The target was a DUF982 domain-containing protein from Phyllobacteriaceae.

Target sequence: MDTTAFRISVRLSLGGDVVEVDTLNEAAEFLRHWPAARRGPVYTCALKGCEAALGGTMKVEDARRAFESFARITGILVNSRRIAVGPGATGLSFPGTAVRH

Starting antibody Fv, numbered sequentially along each chain: VH: QVQLQESGPGLVAPSQSLSITCTVSGFSLTDYIVNWVRQPPGKGLEWLGMIFLDDLVFYNSALKSRLSISKDNSKSQVFLKMNSLHTDDTARYYCARLSAVDMDYWGQGTTLTVSS VL: DIVLTQSPASLSASVGETVTITCRASGNADDELAWYQQKQGKSPQLLVYYADILFDGVPSRFSGSGSGTQYSLKINSLQPDDFGSYYCQHFEGFPFTFGGGTKLEIK

Here is the predicted structure of the unmutated complex.
Amino acid sequence: MDTTAFRISVRLSLGGDVVEVDTLNEAAEFLRHWPAARRGPVYTCALKGCEAALGGTMKVEDARRAFESFARITGILVNSRRIAVGPGATGLSFPGTAVRH
Amino acid sequence: QVQLQESGPGLVAPSQSLSITCTVSGFSLTDYIVNWVRQPPGKGLEWLGMIFLDDLVFYNSALKSRLSISKDNSKSQVFLKMNSLHTDDTARYYCARLSAVDMDYWGQGTTLTVSS
Amino acid sequence: DIVLTQSPASLSASVGETVTITCRASGNADDELAWYQQKQGKSPQLLVYYADILFDGVPSRFSGSGSGTQYSLKINSLQPDDFGSYYCQHFEGFPFTFGGGTKLEIK
């Protein structure tokens, strides 16, 4: 039983690939590699949300929502309804455990 | 055109409640976060909180016990409610859109005066 | 909470001058700092984000710099339209506090 697992995966479009983010640790690791020049308040909300949830002071679902909002606002969220889901914005990749196909 | 417009009661008595509405156009509340910021007369800016795409809310902890932020995506409206008003809550209240970089569009603000 | 201290609190300058406004953070803001301009009677407008990146449409005579606990906004060749108040804001963590402001007045 993984208490850091998301109830619903957050799906990202990265460099033509779909990456599923399934846990707080995967989300936090993705954020820690986000380009410094593209960090802003939305990035901070997502990262601090994931860190707070890992520390037990925030609900996992609230952190997932913050991360999903970050992904949507930055243009990397996969959206099956109306956004053209193309190859992705950049060639970014997760180091470590986050990439799944 | 991206626009935000605040509307509120103008004058409210102490201990009463405030309700301010931010009406947005030119963007969807399902795609952007909205912030609330206030500015007392002749003073600086104070961040109050923000509401996410899916109604998750973060508050300024100093005011959290008195604040409530909500929205109606279908009406393109964000709501700020504050209970137990003090004269110190007299300020201009702004809503502002948060983009990937920062608060890029602000409303013109609406003035709230808390006076007996 | 990170406290932002701006200096000077007010400043008088002439058109054509270069001015610098500073923002000191009580802890490392990690370059997560923005600058806003507020003209009298108007809402704030974003100038600089992430310490030194100019927001789209902002004239290049504005520039941000700094890191850690020390940040600055520089305005080269001051124009009449630049008079008003300037605020720094951090977003390293909650709450997203603002500096106390710097009022820039025409001499």

The structures and binding changes described here were predicted by computation, not observed in experiments.

Step 1 tried H:L53F+L:F91M (H: and L: mark the binder's heavy and light chains; target residues have no prefix). H:L53 lay against S69, R72 and I73, and L:F91 against G40 and P41. The variant was predicted to lose affinity, so the starting sequence remained the working design. The binder shifted, H:F53 lost I73 and L:M91 lost G40, suggesting a poorer fit despite the retained hydrophobicity.

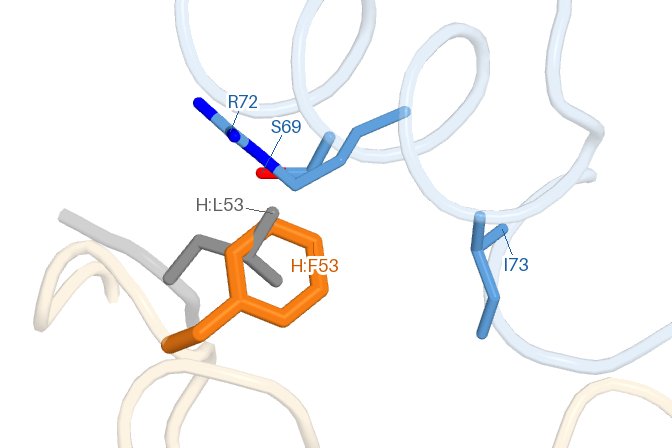
H:L53F beside S69, R72 and I73, with the old side chain gray, the new one orange and target residues blue. Here and below, any dashes link polar atoms that lie close in one sampled model; a bond that most other predictions lack is treated as absent in the text.

Step 2 tried H:I33L+H:S99D+L:Y50F. H:I33 touched V42 and I73, which H:S99 only grazed. L:Y50 touched A36, A37 and R39 and hydrogen-bonded to the A36 backbone. The variant was expected to bind about as tightly as the working design and was not kept. In a shifted pose, H:L33 lost I73, H:D99 stayed peripheral, and L:F50 lost R39 and the hydrogen bond. These contacts seemed dispensable here.

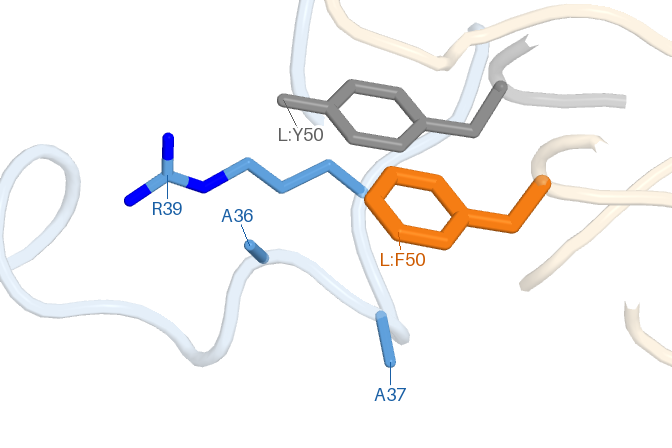
L:Y50F beside target residues A36, A37 and R39.

Step 3 tried H:F52Y+H:D54T in CDR-H2. H:F52 rested on C45, A66 and S69, and H:D54 formed a salt bridge with R65. Against the target, the variant performed far worse than the working design in the prediction and was dropped. It could not be placed reliably. A hydroxyl in a snug site, the loss of a charge pair, or both could have been responsible.

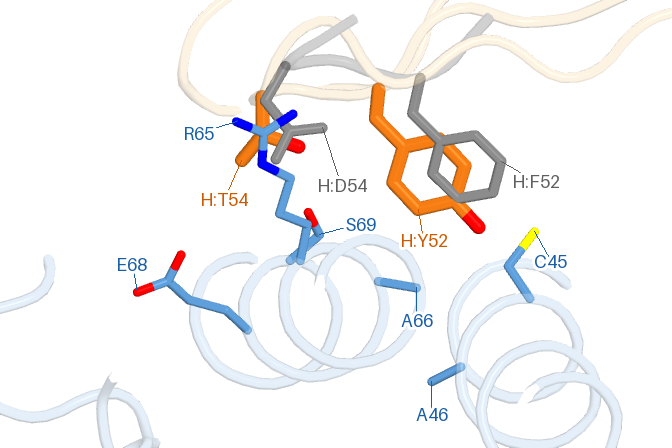
H:F52Y+H:D54T with target residues including C45, R65, A66 and S69.

Step 4 tried H:D31N+H:L98D. H:D31 brushed R72 and I73, while H:L98 in CDR-H3 covered P41 and V42. The change was predicted to hurt binding and was discarded. H:N31 remained marginal, and H:D98 kept P41 but lost V42. Stripping water from a carboxylate beside these nonpolar residues was probably costly.

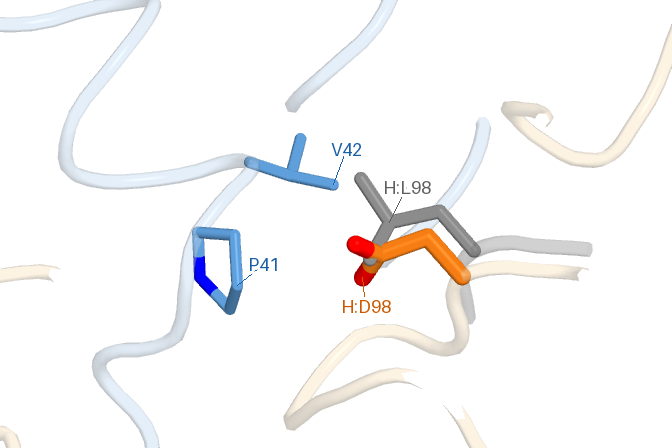
H:L98D beside target residues P41 and V42.

Step 5 tried L:E32Y+L:I53N+L:F91Y, one substitution in each light-chain CDR. L:E32 hydrogen-bonded to T44, L:I53 touched A37, and L:F91 covered G40 and P41. The variant gained predicted affinity and became the working design. L:Y32 now leaned on Y43, and L:N53 still met A37. L:Y91 kept the old ring contacts, pressed against T44 and hydrogen-bonded to the R39 backbone. Elsewhere, H:D31 gained a salt bridge with R72. Tyrosine at L:91 plausibly suited a loop offering both a surface for its ring and a partner for its hydroxyl, though its contribution was not isolated.

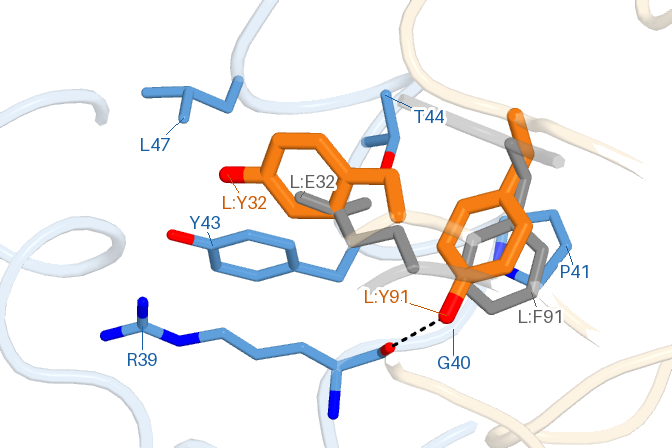
L:F91Y+L:E32Y with target residues including R39, P41, Y43 and T44.

Step 6 tried H:F52Y+L:F96Q. H:F52 touched C45, A66 and S69, and L:F96 touched P41. The variant was expected to bind less tightly than the working design and was set aside. H:Y52 lost C45, and L:Q96 only skimmed P41 and C45. Added polarity probably suited one or both sites poorly.

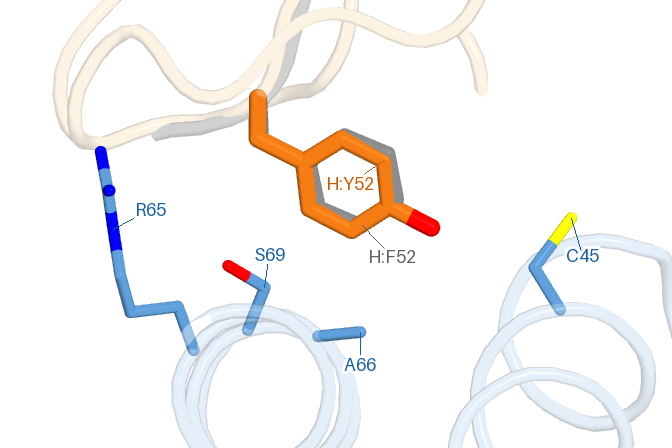
H:F52Y beside target residues C45, R65, A66 and S69.

Step 7 tried H:V101S+H:D102G in CDR-H3. H:V101 grazed A37, G40 and P41, while H:D102 sat against P41. In the model, the variant performed better than the working design and replaced it. Both new residues made only faint contact, but L:N53 gained a hydrogen bond to the A37 backbone. Removing a charge beside the nonpolar proline may have mattered more than keeping that contact.

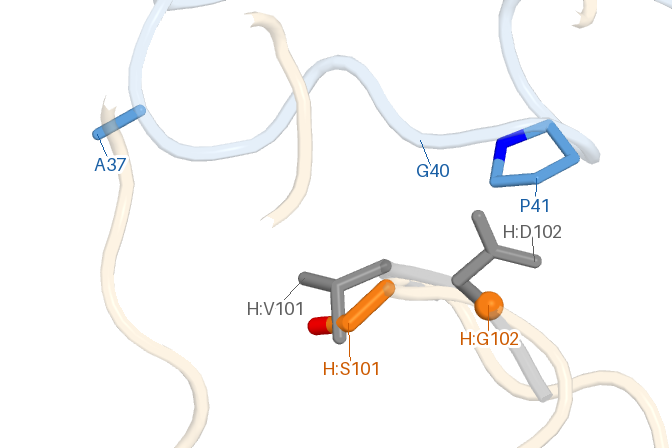
H:V101S+H:D102G beside target residues A37, G40 and P41.

Step 8 tried the reversions L:Y32E+L:Y91F. L:Y32 touched Y43, while L:Y91 covered G40, P41 and T44 and bonded to the R39 backbone. The change was predicted to hurt binding greatly, and the tyrosines stayed. L:E32 traded Y43 for a hydrogen bond to T44, and the L:F91 ring retained only P41, although its backbone bonded to T44. At least one tyrosine therefore appeared important.

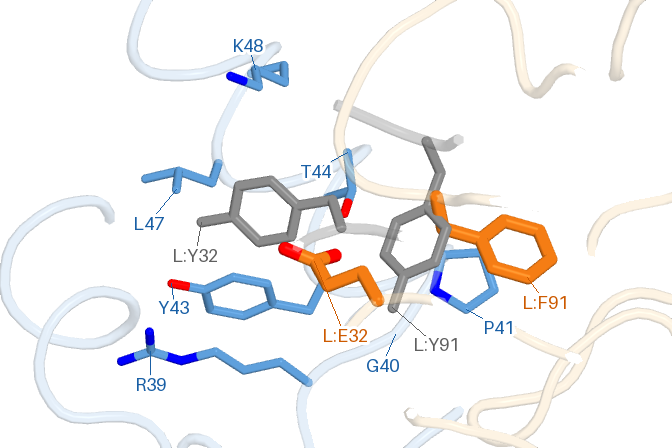
L:Y91F+L:Y32E with target residues including R39, P41, Y43 and T44.

Step 9 tried H:S101V+L:Y32L. H:S101 lay at the fringe of G40 and P41, and L:Y32 against Y43. The variant roughly kept its predicted affinity and was not adopted. H:V101 stayed peripheral, and L:L32 still reached Y43. An aromatic ring thus seemed optional at L:32, and the tolerated return of valine pointed to H:D102G as the likelier source of the gain in step 7.

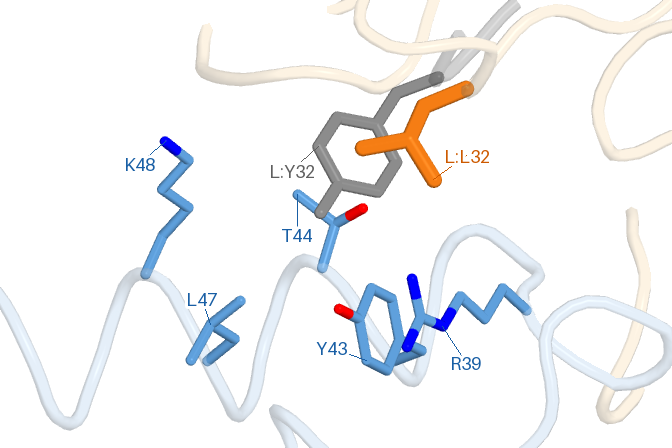
L:Y32L with target residues including Y43, T44 and L47.

Step 10 tried L:Y32F+L:Y91N+L:F96L. L:Y32 met Y43, L:Y91 spanned R39 to P41 and T44, and L:F96 met P41. The variant was expected to bind far less tightly than the working design and was rejected. L:F32 touched Y43 and T44. L:N91 bonded to the P41 backbone but lost R39 and G40, and L:L96 made no lasting contact. The smaller CDR-L3 side chains probably left the surface around P41 poorly covered.

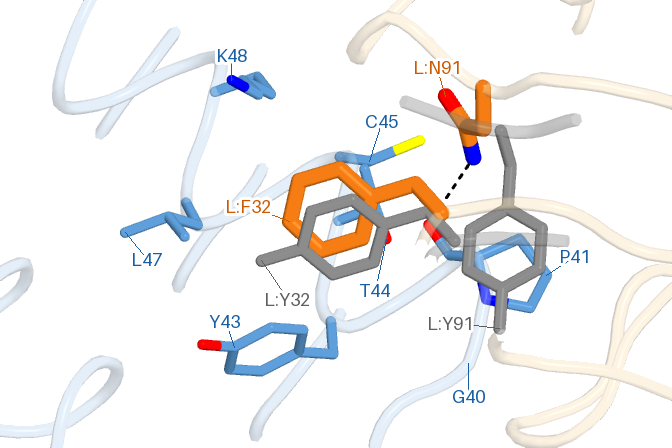
L:Y91N+L:Y32F with target residues including G40, P41, Y43 and T44.

Step 11 tried H:D31P+L:Y50E. H:D31 formed the salt bridge with R72, while L:Y50 touched A36 and R39 and hydrogen-bonded to the latter. The variant's computed performance was far worse than the working design's, and it was dropped. No dependable binding geometry emerged. Proline removed a charge and may have distorted CDR-H1, while glutamate probably could not replace a broad ring.

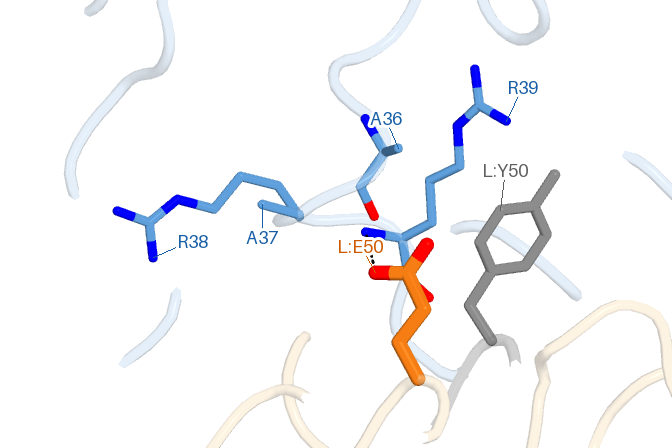
L:Y50E beside target residues A36, A37, R38 and R39.

Step 12 tried H:V57T+L:Y32E+L:Y91L. H:V57 had no persistent contact, L:Y32 touched Y43, and L:Y91 engaged R39, G40, P41 and T44. The change was predicted to hurt binding severely and was discarded. The binder's placement was too uncertain to assign contacts, but losing both tyrosines was a plausible cause, as in step 8.

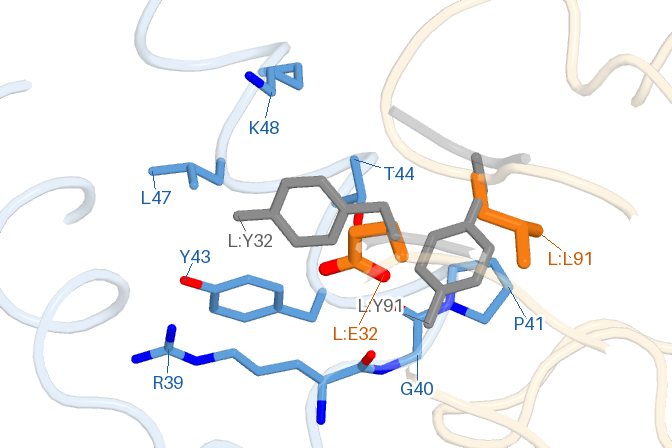
L:Y91L+L:Y32E laid onto the earlier design's pose, with target residues including R39, P41, Y43 and T44.

Step 13 tried H:D55G+L:P95S. H:D55 only brushed R65, and L:P95 made no regular contact. The variant gained affinity in the prediction and became the working design. Neither new residue added a contact, but in CDR-L3, L:E92 settled against K48, L:F94 reached G49, and the L:G93 backbone bonded to T44. The benefit was probably indirect, with glycine or serine allowing a loop to seat its other residues better.

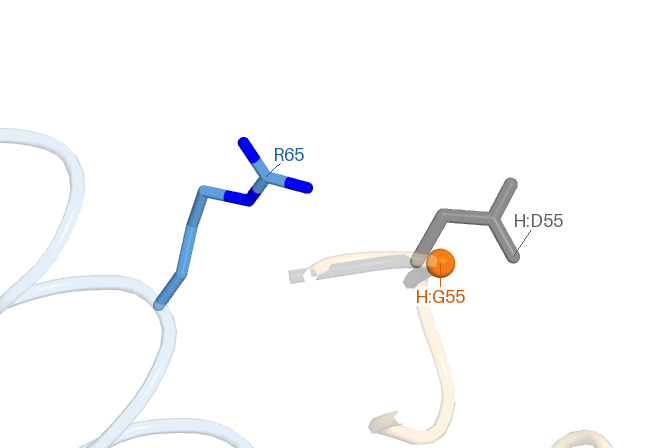
H:D55G beside target residue R65.

Step 14 tried L:Y32L+L:Y91I. L:Y32 by then touched both Y43 and T44, and L:Y91 still engaged R39, G40, P41 and T44. The variant was expected to bind less tightly than the working design and was not kept. L:L32 lost Y43, L:I91 lost R39 and G40, and the salt bridges to K48 and R72 disappeared. Since leucine at L:32 had been tolerated earlier, L:Y91I was the likelier cause.

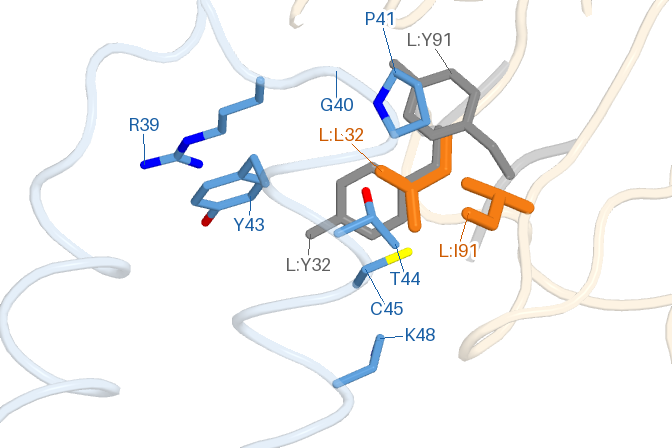
L:Y91I+L:Y32L with target residues including R39, P41, Y43 and T44.

Step 15 tried H:L98V+L:Y91F. H:L98 covered P41 and V42, while L:Y91 touched G40, P41 and T44 and bonded to R39. The modelled variant performed far worse than the working design and was rejected. The shorter H:V98 missed V42, and L:F91 lost T44 and the R39 hydrogen bond. Reach at H:98, the hydroxyl at L:91, or both seemed to matter, however conservative the substitutions looked.

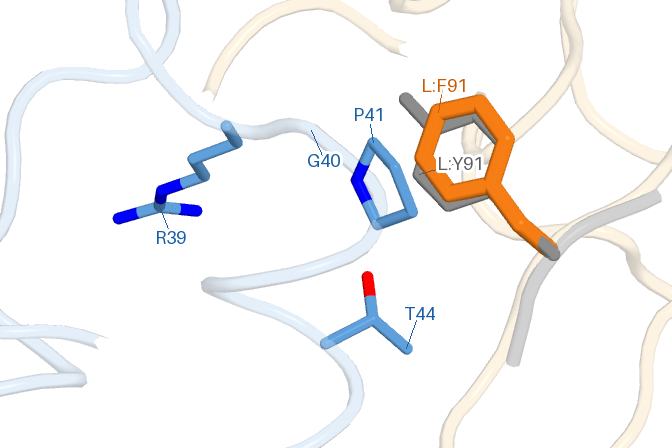
L:Y91F beside target residues R39, G40, P41 and T44.

Step 16 tried H:G55D+L:Y32D+L:Y91F. H:G55 grazed R65, L:Y32 touched Y43 and T44, and L:Y91 spanned R39 to P41 and T44. The change was computed to hurt binding and was dropped. H:D55 stayed marginal, L:D32 bonded to T44 but lost Y43, and L:F91 gained C45 but lost R39 and G40. These losses probably outweighed the gains, though the contacts did not explain why the penalty was milder than in step 8.

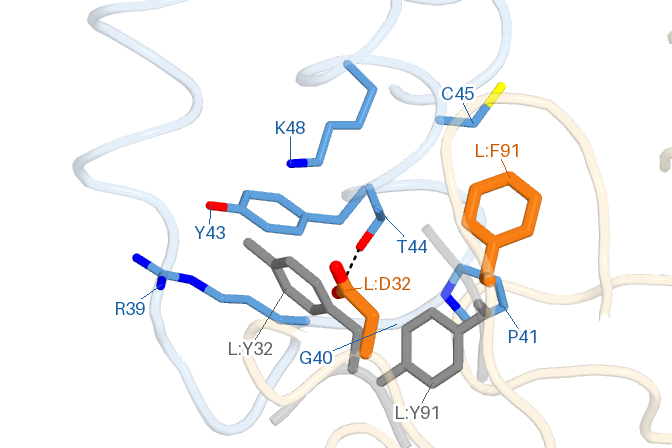
L:Y91F+L:Y32D with target residues including R39, Y43, T44 and C45.

Step 17 tried H:S101F+L:N53I. H:S101 scarcely reached P41, while L:N53 touched A37 and bonded to its backbone. The variant's predicted affinity was about unchanged, and the working design stood. H:F101 only skimmed G40, P41 and G86. L:I53 kept the A37 contact without the hydrogen bond, and L:Y49 moved against A37, perhaps compensating.

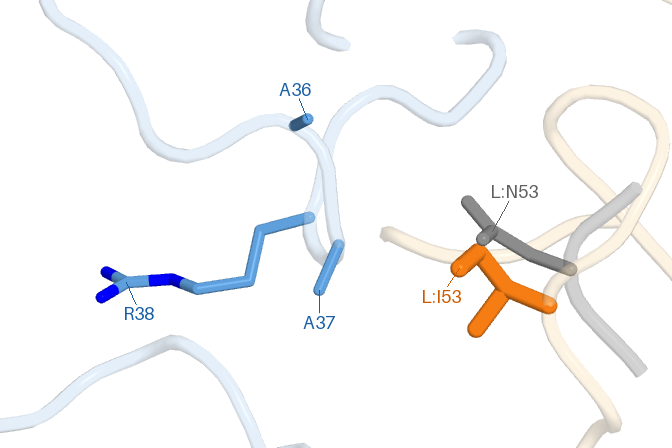
L:N53I beside target residues A36, A37 and R38.

The best design overall came from step 13 and carried H:D55G+H:V101S+H:D102G+L:E32Y+L:I53N+L:F91Y+L:P95S. It was predicted to bind far better than the starting design, and its interface was modelled with confidence.

Final sequence: VH: QVQLQESGPGLVAPSQSLSITCTVSGFSLTDYIVNWVRQPPGKGLEWLGMIFLDGLVFYNSALKSRLSISKDNSKSQVFLKMNSLHTDDTARYYCARLSASGMDYWGQGTTLTVSS VL: DIVLTQSPASLSASVGETVTITCRASGNADDYLAWYQQKQGKSPQLLVYYADNLFDGVPSRFSGSGSGTQYSLKINSLQPDDFGSYYCQHYEGFSFTFGGGTKLEIK

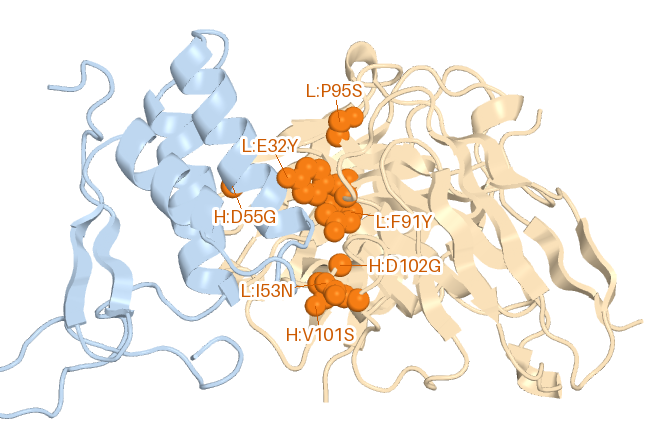
The whole final complex, with the target pale blue, the binder pale orange and side chains that differ from the start as orange spheres.

The predictions favored a binder that surrounded the target's P41 with large, uncharged side chains: tyrosine at L:91, leucine at H:98 and phenylalanine at L:96. Tyrosine at L:91 had the most support, combining ring contacts with a hydrogen bond to the R39 backbone. Every variant that replaced it fared worse, although each also carried other substitutions. Nearby, the predictions favored tyrosine or leucine at L:32 against Y43, and an aromatic ring at L:50 against the A36 to R39 loop.

Along the target's helices, the favored design kept phenylalanine at H:52 and L:94 around C45 and A66, and leucine at H:53 against I73. Acidic residues at H:31, H:54 and L:92 paired with R72, R65 and K48, respectively. Glycine at H:55 and H:102 and serine at L:95 accompanied predicted gains with little or no direct contact, while H:101 and L:53 seemed tolerant.

The choices to avoid, as far as these combined substitutions could show, were carboxylates beside P41 and V42, acidic residues at L:32 or L:50, tyrosine at H:52, and smaller side chains at L:91, L:96 or H:98.